The target is a DUF86 domain-containing protein from a Flavobacteriales bacterium.

Target sequence: MERLEGFYADILRAIELIEDFLAQGHIDSFEAYTKHAMVRSAVERQLGIIGEAVNQIRKLDPAHPIPEADRIVQFRNRLIHSYDTIDDTFVWPIIQKHLHVLKATIRRALGQ

Starting minibinder: MSRREELREQMKALIVEAGITLPEQVEAAEKRIEIYLDFFFMMGLEDEILESFKYYLKLFKENN

Predicted structure:
Amino acid sequence: MERLEGFYADILRAIELIEDFLAQGHIDSFEAYTKHAMVRSAVERQLGIIGEAVNQIRKLDPAHPIPEADRIVQFRNRLIHSYDTIDDTFVWPIIQKHLHVLKATIRRALGQ
Amino acid sequence: MSRREELREQMKALIVEAGITLPEQVEAAEKRIEIYLDFFFMMGLEDEILESFKYYLKLFKENN
Repeated sequence: MERLEGFYADILRAIELIEDFLAQGHIDSFEAYTKHAMVRSAVERQLGIIGEAVNQIRKLDPAHPIPEADRIVQFRNRLIHSYDTIDDTFVWPIIQKHLHVLKATIRRALGQ
Repeated sequence: MSRREELREQMKALIVEAGITLPEQVEAAEKRIEIYLDFFFMMGLEDEILESFKYYLKLFKENN
């Protein structure tokens, strides 16, 4: 339980960091995102942290509440092994479409 | 026609609409389509694939 809650907390923190990086960089469009190399690098690192935490949660708790956990882990594996193939056009829709849903799920799992 | 095949044809049309006509460039862009289909279907983001591919083609043209 204590380790499991830690992984949920890691995911929430990583999501909030991504949101913070985008806000501080004034990134509200794909074009702005592509021009901000430091933000892109920081976001990709946080996505890797999220994928690892999801992988640990699914191993420890088969009844986990995370929809599409296997797909999230597959994305993290692609990010590690095929980063030259994964570019901004793959990352941007993830941060725009997936993060809010995941954040809500994680907050619910943490009782927040 | 499957959703995947429909999107493949739409993405090929986007290459033409972007003005990419050199055979080597067309071939490179078409090879990229399968990477997009694999990833976006894997992630359940197929509704986003056309917008993302448009951005790729814009970047492709800027670098060529």

All structures and binding outcomes here are computed predictions, and none has been measured.

Which binds the target more tightly, the Phe39Asn + Phe41Lys mutant or the starting design?

Prediction: The starting design, which remains the current lead. Both mutations sit in the binder's second helix. Phe39 rests against the target's Phe75, Ile86, Phe90 and Ile94, whereas the small, polar Asn39 keeps only Phe90 from that group and hydrogen-bonds to the target's Arg78. Position 41 just grazes the target's Arg71 either way, so lost hydrophobic packing at 39 is the likelier cause.

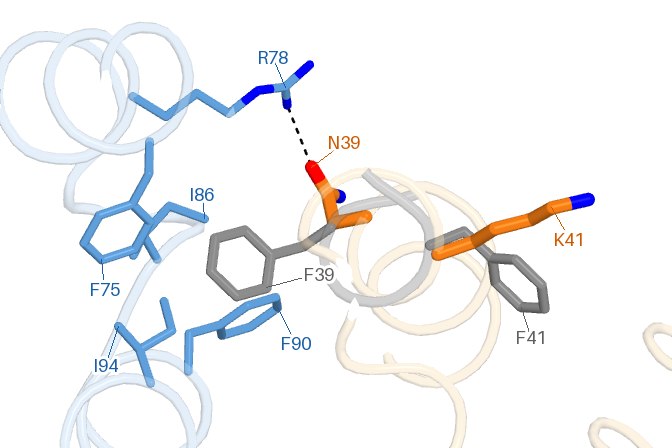
Phe39Asn + Phe41Lys, with old side chains in gray, new ones in orange, and the target's Phe75, Arg78, Ile86, Phe90 and Ile94 in blue. The close-ups each come from a single predicted structure, whose polar contacts are dashed; a bond that most other predictions lack is treated as absent in the text.

With Phe41Met + Gly44Met + Glu48Leu + Ser52Glu, would the binder hold the target more firmly?

Prediction: No, far less firmly. In the lead's third helix, Glu48 forms a salt bridge with the target's Lys97, and Ser52 hydrogen-bonds to the backbone of the target's Thr89. Leucine has no charge to offer, glutamate lacks serine's donor hydroxyl, and replacing Gly44 may strain the binder's loop. These remain guesses, since the mutant cannot be placed reliably on the target.

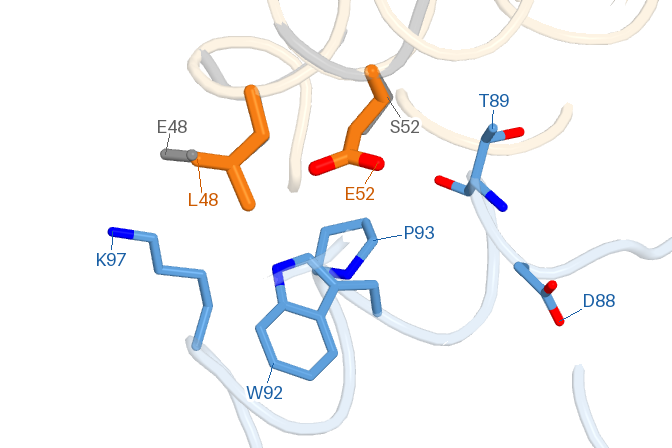
Ser52Glu + Glu48Leu, laid onto the lead's pose near the target's Thr89, Trp92, Pro93 and Lys97.

Does Arg32Gln + Tyr36Phe + Phe40Leu + Leu59Pro retain less affinity than the current lead?

Prediction: Yes, far less, and its position on the target is uncertain. Along the binder's second helix, the mutations remove the charge that pairs Arg32 with target Asp87, the hydroxyl that links Tyr36 to target Thr89, and the Phe40 ring that meets target Phe90 and Pro93. Proline may also disrupt the third helix. No one change can be blamed.

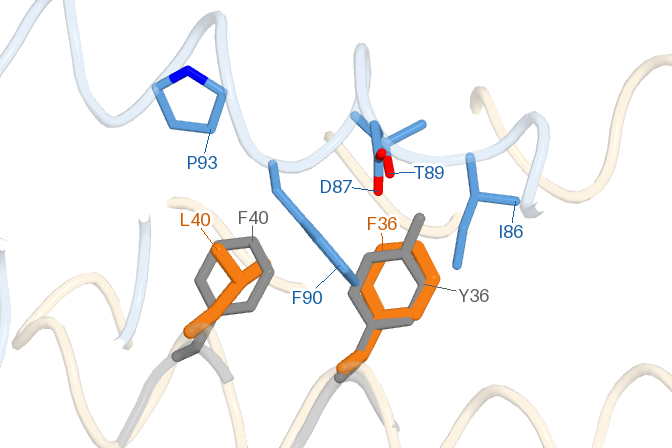
Tyr36Phe + Phe40Leu beside the target's Thr89, Phe90 and Pro93.

Would Met42Gln bind less well than the current lead?

Prediction: No, about as well, so the lead is unchanged. Near the end of the second helix, Met42 leans on the target's Gln74, and glutamine turns that contact into a hydrogen bond. The backbone hydrogen bond to the target's Arg71 survives. It looks like an even trade at a spot that tolerates a polar side chain.

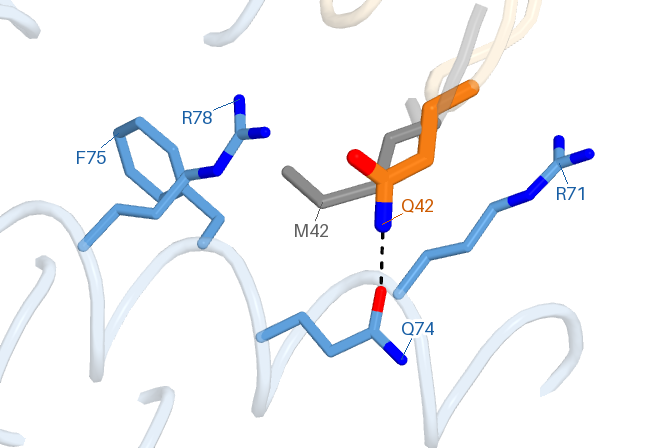
Met42Gln with the target's Arg71, Gln74, Phe75 and Arg78.

Does Tyr36Met + Tyr55Asn make a stronger or weaker binder?

Prediction: Stronger, and it becomes the current lead. Met36 stays against the target's Phe90 but gives up tyrosine's contacts with target Thr89. The binder's Arg32, a helical turn away, now hydrogen-bonds to that threonine and also lies against Phe90. In the third helix, Asn55 touches the target's Phe30 as tyrosine did. The slimmer methionine may let Arg32 settle in, though neither mutation is tested alone.

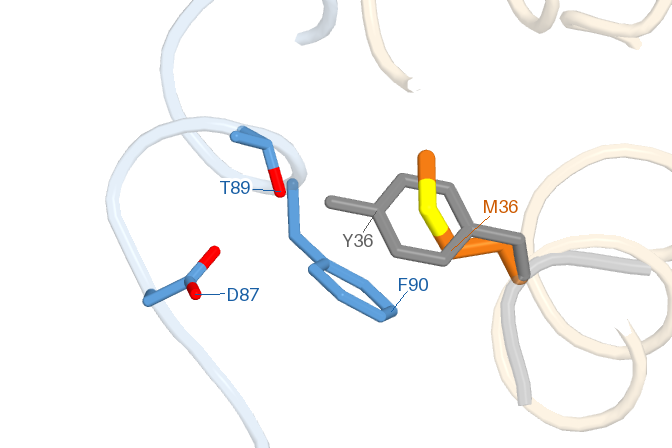
Tyr36Met next to the target's Asp87, Thr89 and Phe90.

Is Arg32Lys + Ile35Glu + Glu48Phe + Leu59Phe worth making for tighter binding?

Prediction: No, it probably binds far worse. Lys32 keeps the salt bridge to target Asp87 but loses arginine's contacts with target Thr85, Thr89 and Phe90. Nearby on the second helix, Glu35 hardly reaches Phe90, where isoleucine fitted against it. Phe48 and Phe59 do meet the target's Lys97 and Thr34, respectively, but may not make up for the thinner packing around Phe90.

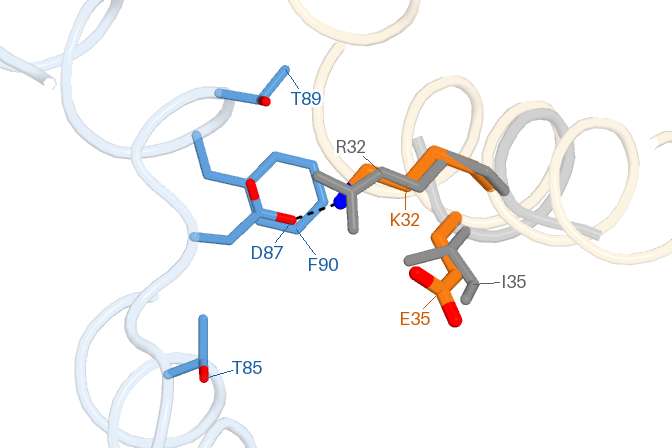
Arg32Lys + Ile35Glu near the target's Thr85, Asp87, Thr89 and Phe90.

Compare Arg32Ile + Leu45Val + Asn55Phe + Leu59Val with the current lead: which binds more tightly?

Prediction: The current lead, by a wide margin. Ile32 still touches the target's Phe90 but cannot make arginine's polar contacts. In the binder's loop, Val45 trades target Pro93 and His98 for Ile94, while the shortened Val59 lets go of target Phe30. Phe55 adds a contact with target Glu31, apparently too little to offset the losses.

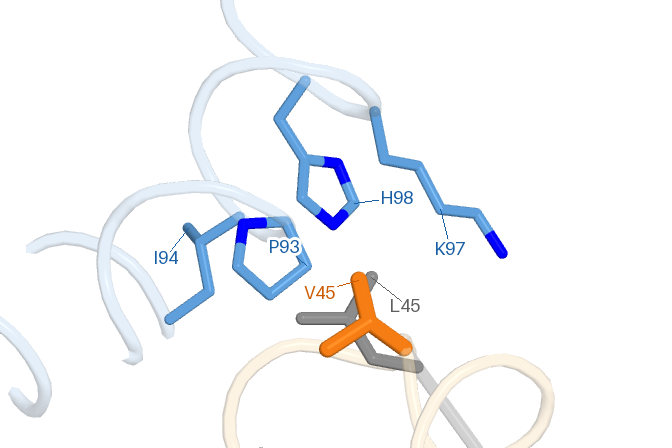
Leu45Val beside the target's Pro93, Ile94, Lys97 and His98.

Would Ile35Pro + Phe39Ile + Leu45Ile + Glu48Gln give the binder a firmer hold?

Prediction: No, a much weaker one. Pro35 loses the target's Phe90 and, lacking a backbone NH, may distort the second helix. Ile39 picks up target Arg78 but no longer reaches Phe75 or Ile94. Ile45 exchanges target His98 for Ile94, and Gln48 drops target Lys97. The proline and the missing ring at 39 are both plausible culprits.

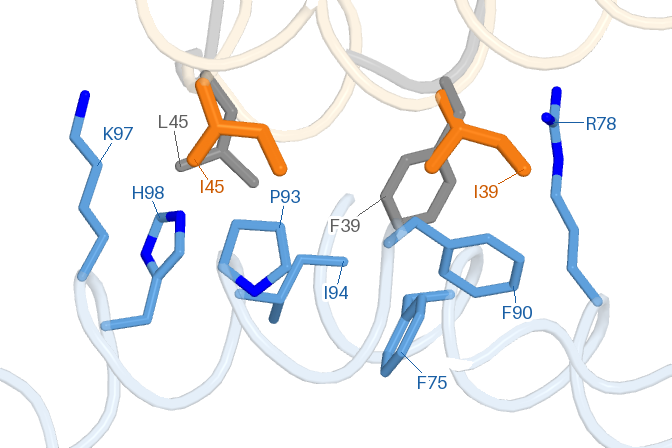
Leu45Ile + Phe39Ile among the target's Phe75, Arg78, Phe90, Ile94 and His98.

Does Phe39Ile + Glu48Asp + Lys58Arg + Leu59Ser have less affinity than the current lead?

Prediction: Yes, much less. Ile39 again misses the target's Phe75 and Ile94, this time with no proline involved, which suggests that being hydrophobic is not enough there. Asp48 forms a salt bridge with target Lys97. Farther along the third helix, Arg58 loses lysine's salt bridge to target Glu31, and Ser59 leaves target Phe30, so the blame may be shared.

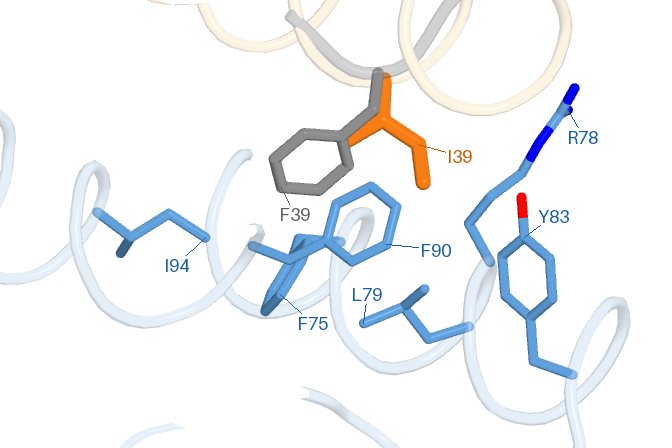
Phe39Ile with the target's Phe75, Arg78, Phe90 and Ile94.

Would Arg32Thr + Phe39Glu bind less well than the current lead?

Prediction: Yes, far less well. Thr32 only brushes the target's Ile86, abandoning arginine's polar network. Glu39 gains a salt bridge with target Arg78 but loses Phe75 and Ile94, and the binder's Met42 and Met43 lose their contacts with target Arg71. The new charge pair seems a poor exchange for all this.

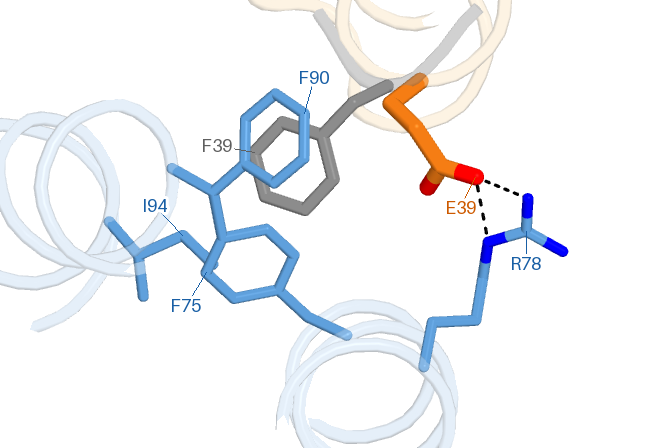
Phe39Glu near the target's Phe75, Arg78, Phe90 and Ile94.

With Arg32Ile + Met42Asp + Met43Ser + Ser52Met, is the binder stronger or weaker?

Prediction: Far weaker. No dependable arrangement of the complex emerges, so only the lead offers clues. There, the binder's Met43 closes the second helix against target Arg71 and Phe75, a space serine is probably too small to fill. Ile32 also removes the charge facing target Asp87. The effects of Asp42 and Met52 cannot be separated out.

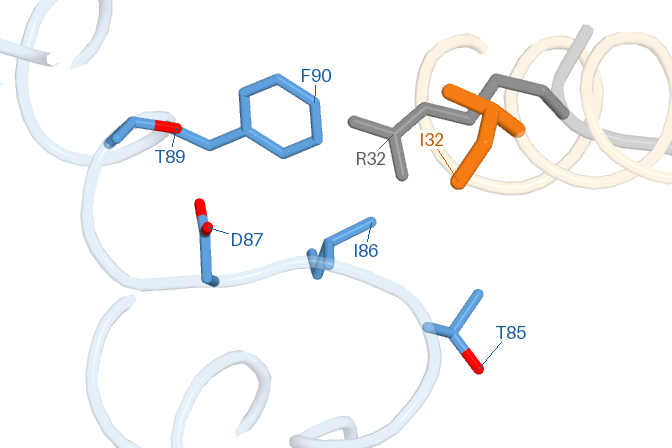
Arg32Ile beside the target's Thr85, Asp87, Thr89 and Phe90.

Is Phe40Trp worth synthesizing if the goal is tighter binding?

Prediction: Yes, it likely binds better, and it becomes the current lead. In the previous lead, Phe40 touches only the target's Pro93. Tryptophan's larger ring system spans target Phe90, Pro93 and Ile94, and the binder's Glu48 gains a hydrogen bond to target His98. Some neighboring contacts fade, but fuller coverage of this hydrophobic patch appears to outweigh them.

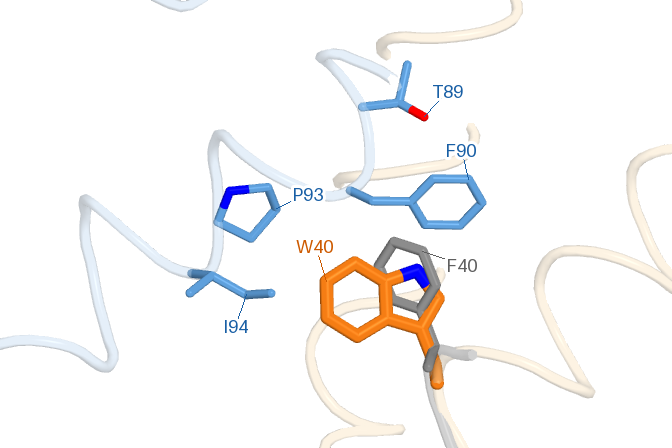
Phe40Trp with the target's Thr89, Phe90, Pro93 and Ile94.

Which binds more tightly, Phe39Ile + Leu45Phe + Glu48Arg + Glu51Ile or the current lead?

Prediction: The current lead, by far. Its third helix pairs both Glu48 and Glu51 with the target's Lys97. The mutant removes those negative charges, adds a positive one that could repel the lysine, loses the ring at 39 and enlarges the loop residue facing target His98. Its placement is too uncertain to show which matters most.

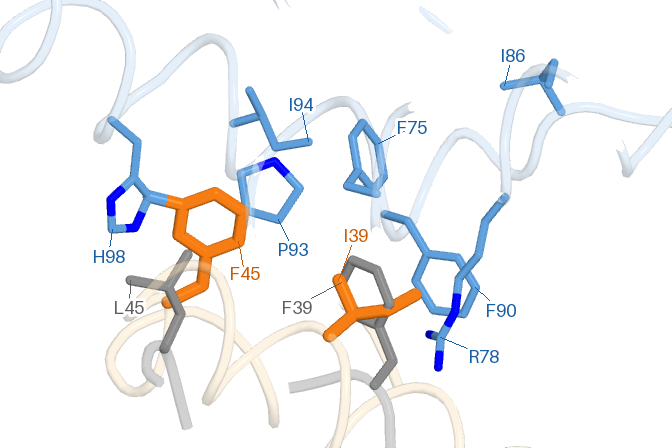
Phe39Ile + Leu45Phe near the target's Phe75, Phe90, Ile94 and His98.

Would Met42Gln + Glu48Asp hold the target more firmly?

Prediction: No, about as firmly as before, and the lead stays. Gln42 hydrogen-bonds to the target's Gln74 and Arg78. Asp48, though shorter than glutamate, preserves the salt bridge to target Lys97 and the hydrogen bond to target His98. Either acidic side chain seems able to do this job.

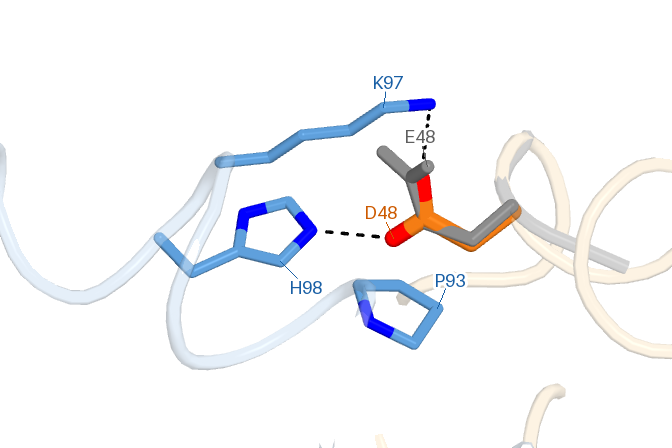
Glu48Asp beside the target's Pro93, Lys97 and His98.

Does Arg32Ile + Phe39Leu + Glu48Leu + Tyr56Trp retain less affinity than the current lead?

Prediction: Yes, far less, and the binder shifts on the target. Leu39 keeps target Phe90 but loses Phe75 and Ile86. Ile32 and Leu48 forfeit the salt bridges to target Asp87 and Lys97. Trp56, in the third helix, finds new contacts at target Thr85 and Ile86, but these apparently cannot replace the lost ring and charges.

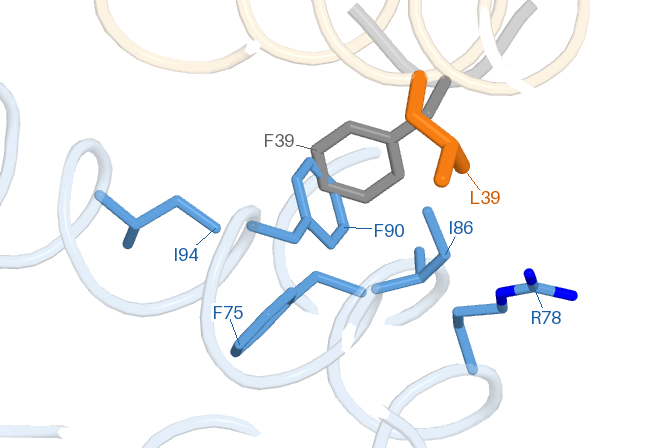
Phe39Leu among the target's Phe75, Arg78, Ile86, Phe90 and Ile94.

Would Gln10Lys + Met36Phe + Met42Gln + Glu48Asp bind less well than the current lead?

Prediction: No, it binds better, and all four mutations carry forward. Phe36 covers the target's Ile86, Thr89 and Phe90, where methionine reached only Phe90. The gain comes even though the binder's Arg32 loses its contacts. Met42Gln + Glu48Asp made little difference as a pair, and position 10 in the first helix has no lasting target contact, so Phe36 is the likeliest contributor, though it is not isolated.

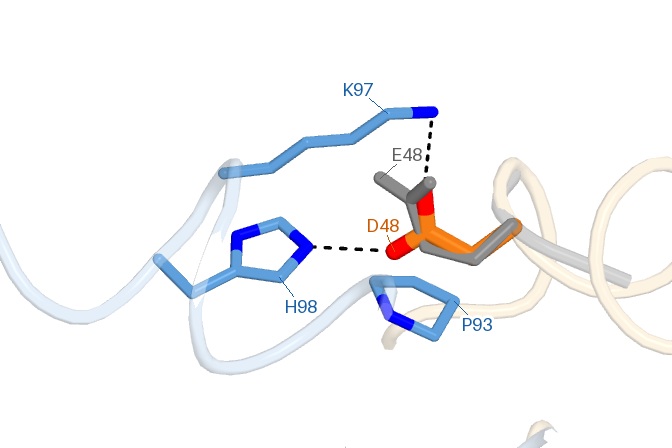
Glu48Asp with the target's Pro93, Lys97 and His98.

Would you call the Phe39Tyr mutant a stronger or weaker binder?

Prediction: Far weaker, so the lead stands. Tyrosine adds only a hydroxyl, yet it loses the target's Phe75 and Ile94 while keeping Arg78 and Phe90. The binder's Trp40 also comes away from target Pro93 and Ile94. The hydroxyl probably fits poorly in this snug, largely nonpolar site and unsettles the surrounding packing.

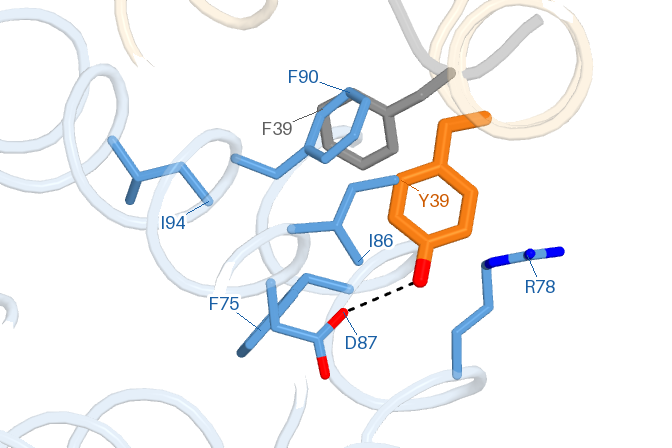
Phe39Tyr near the target's Phe75, Arg78, Phe90 and Ile94.

The best design overall is the starting binder with Gln10Lys + Tyr36Phe + Phe40Trp + Met42Gln + Glu48Asp + Tyr55Asn. It is predicted to bind far better than the start, with a confidently modeled interface.

Final sequence: MSRREELREKMKALIVEAGITLPEQVEAAEKRIEIFLDFWFQMGLEDDILESFKNYLKLFKENN

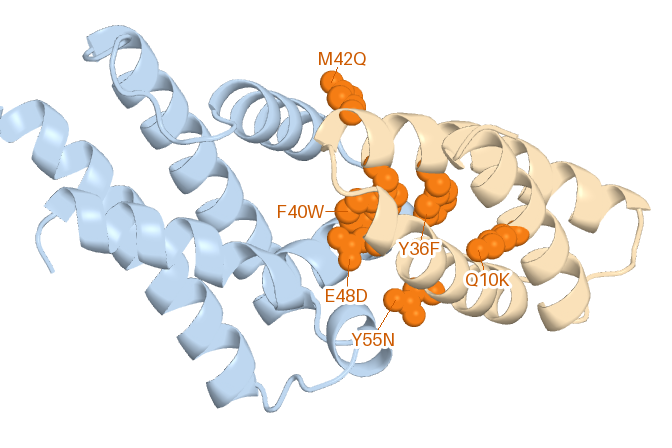
The final complex, with the target in pale blue, the binder in pale orange and side chains that differ from the start as orange spheres.

The predictions favor a binder whose second helix covers the target's hydrophobic patch around Phe75, Phe90, Pro93 and Ile94. Binder position 39 calls for phenylalanine: every mutant replacing it fares worse, including tyrosine on its own. Tryptophan at 40 gives the clearest single gain, phenylalanine probably helps at 36, and Ile35 and Met43 complete the nonpolar face.

Around that core, the predictions favor Asp or Glu at binder position 48, facing target Lys97 and His98, with the binder's Glu51 alongside. Position 42 accepts Met or Gln. The binder's Arg32, Leu45, Ser52, Lys58 and Leu59 are sensible to keep, although they change only in combination with other mutations, and Arg32 has no steady contact in the final complex. The changes to avoid are smaller or polar residues at 39 and, more tentatively, prolines in the contacting helices and the loss of negative charge opposite the target's Lys97.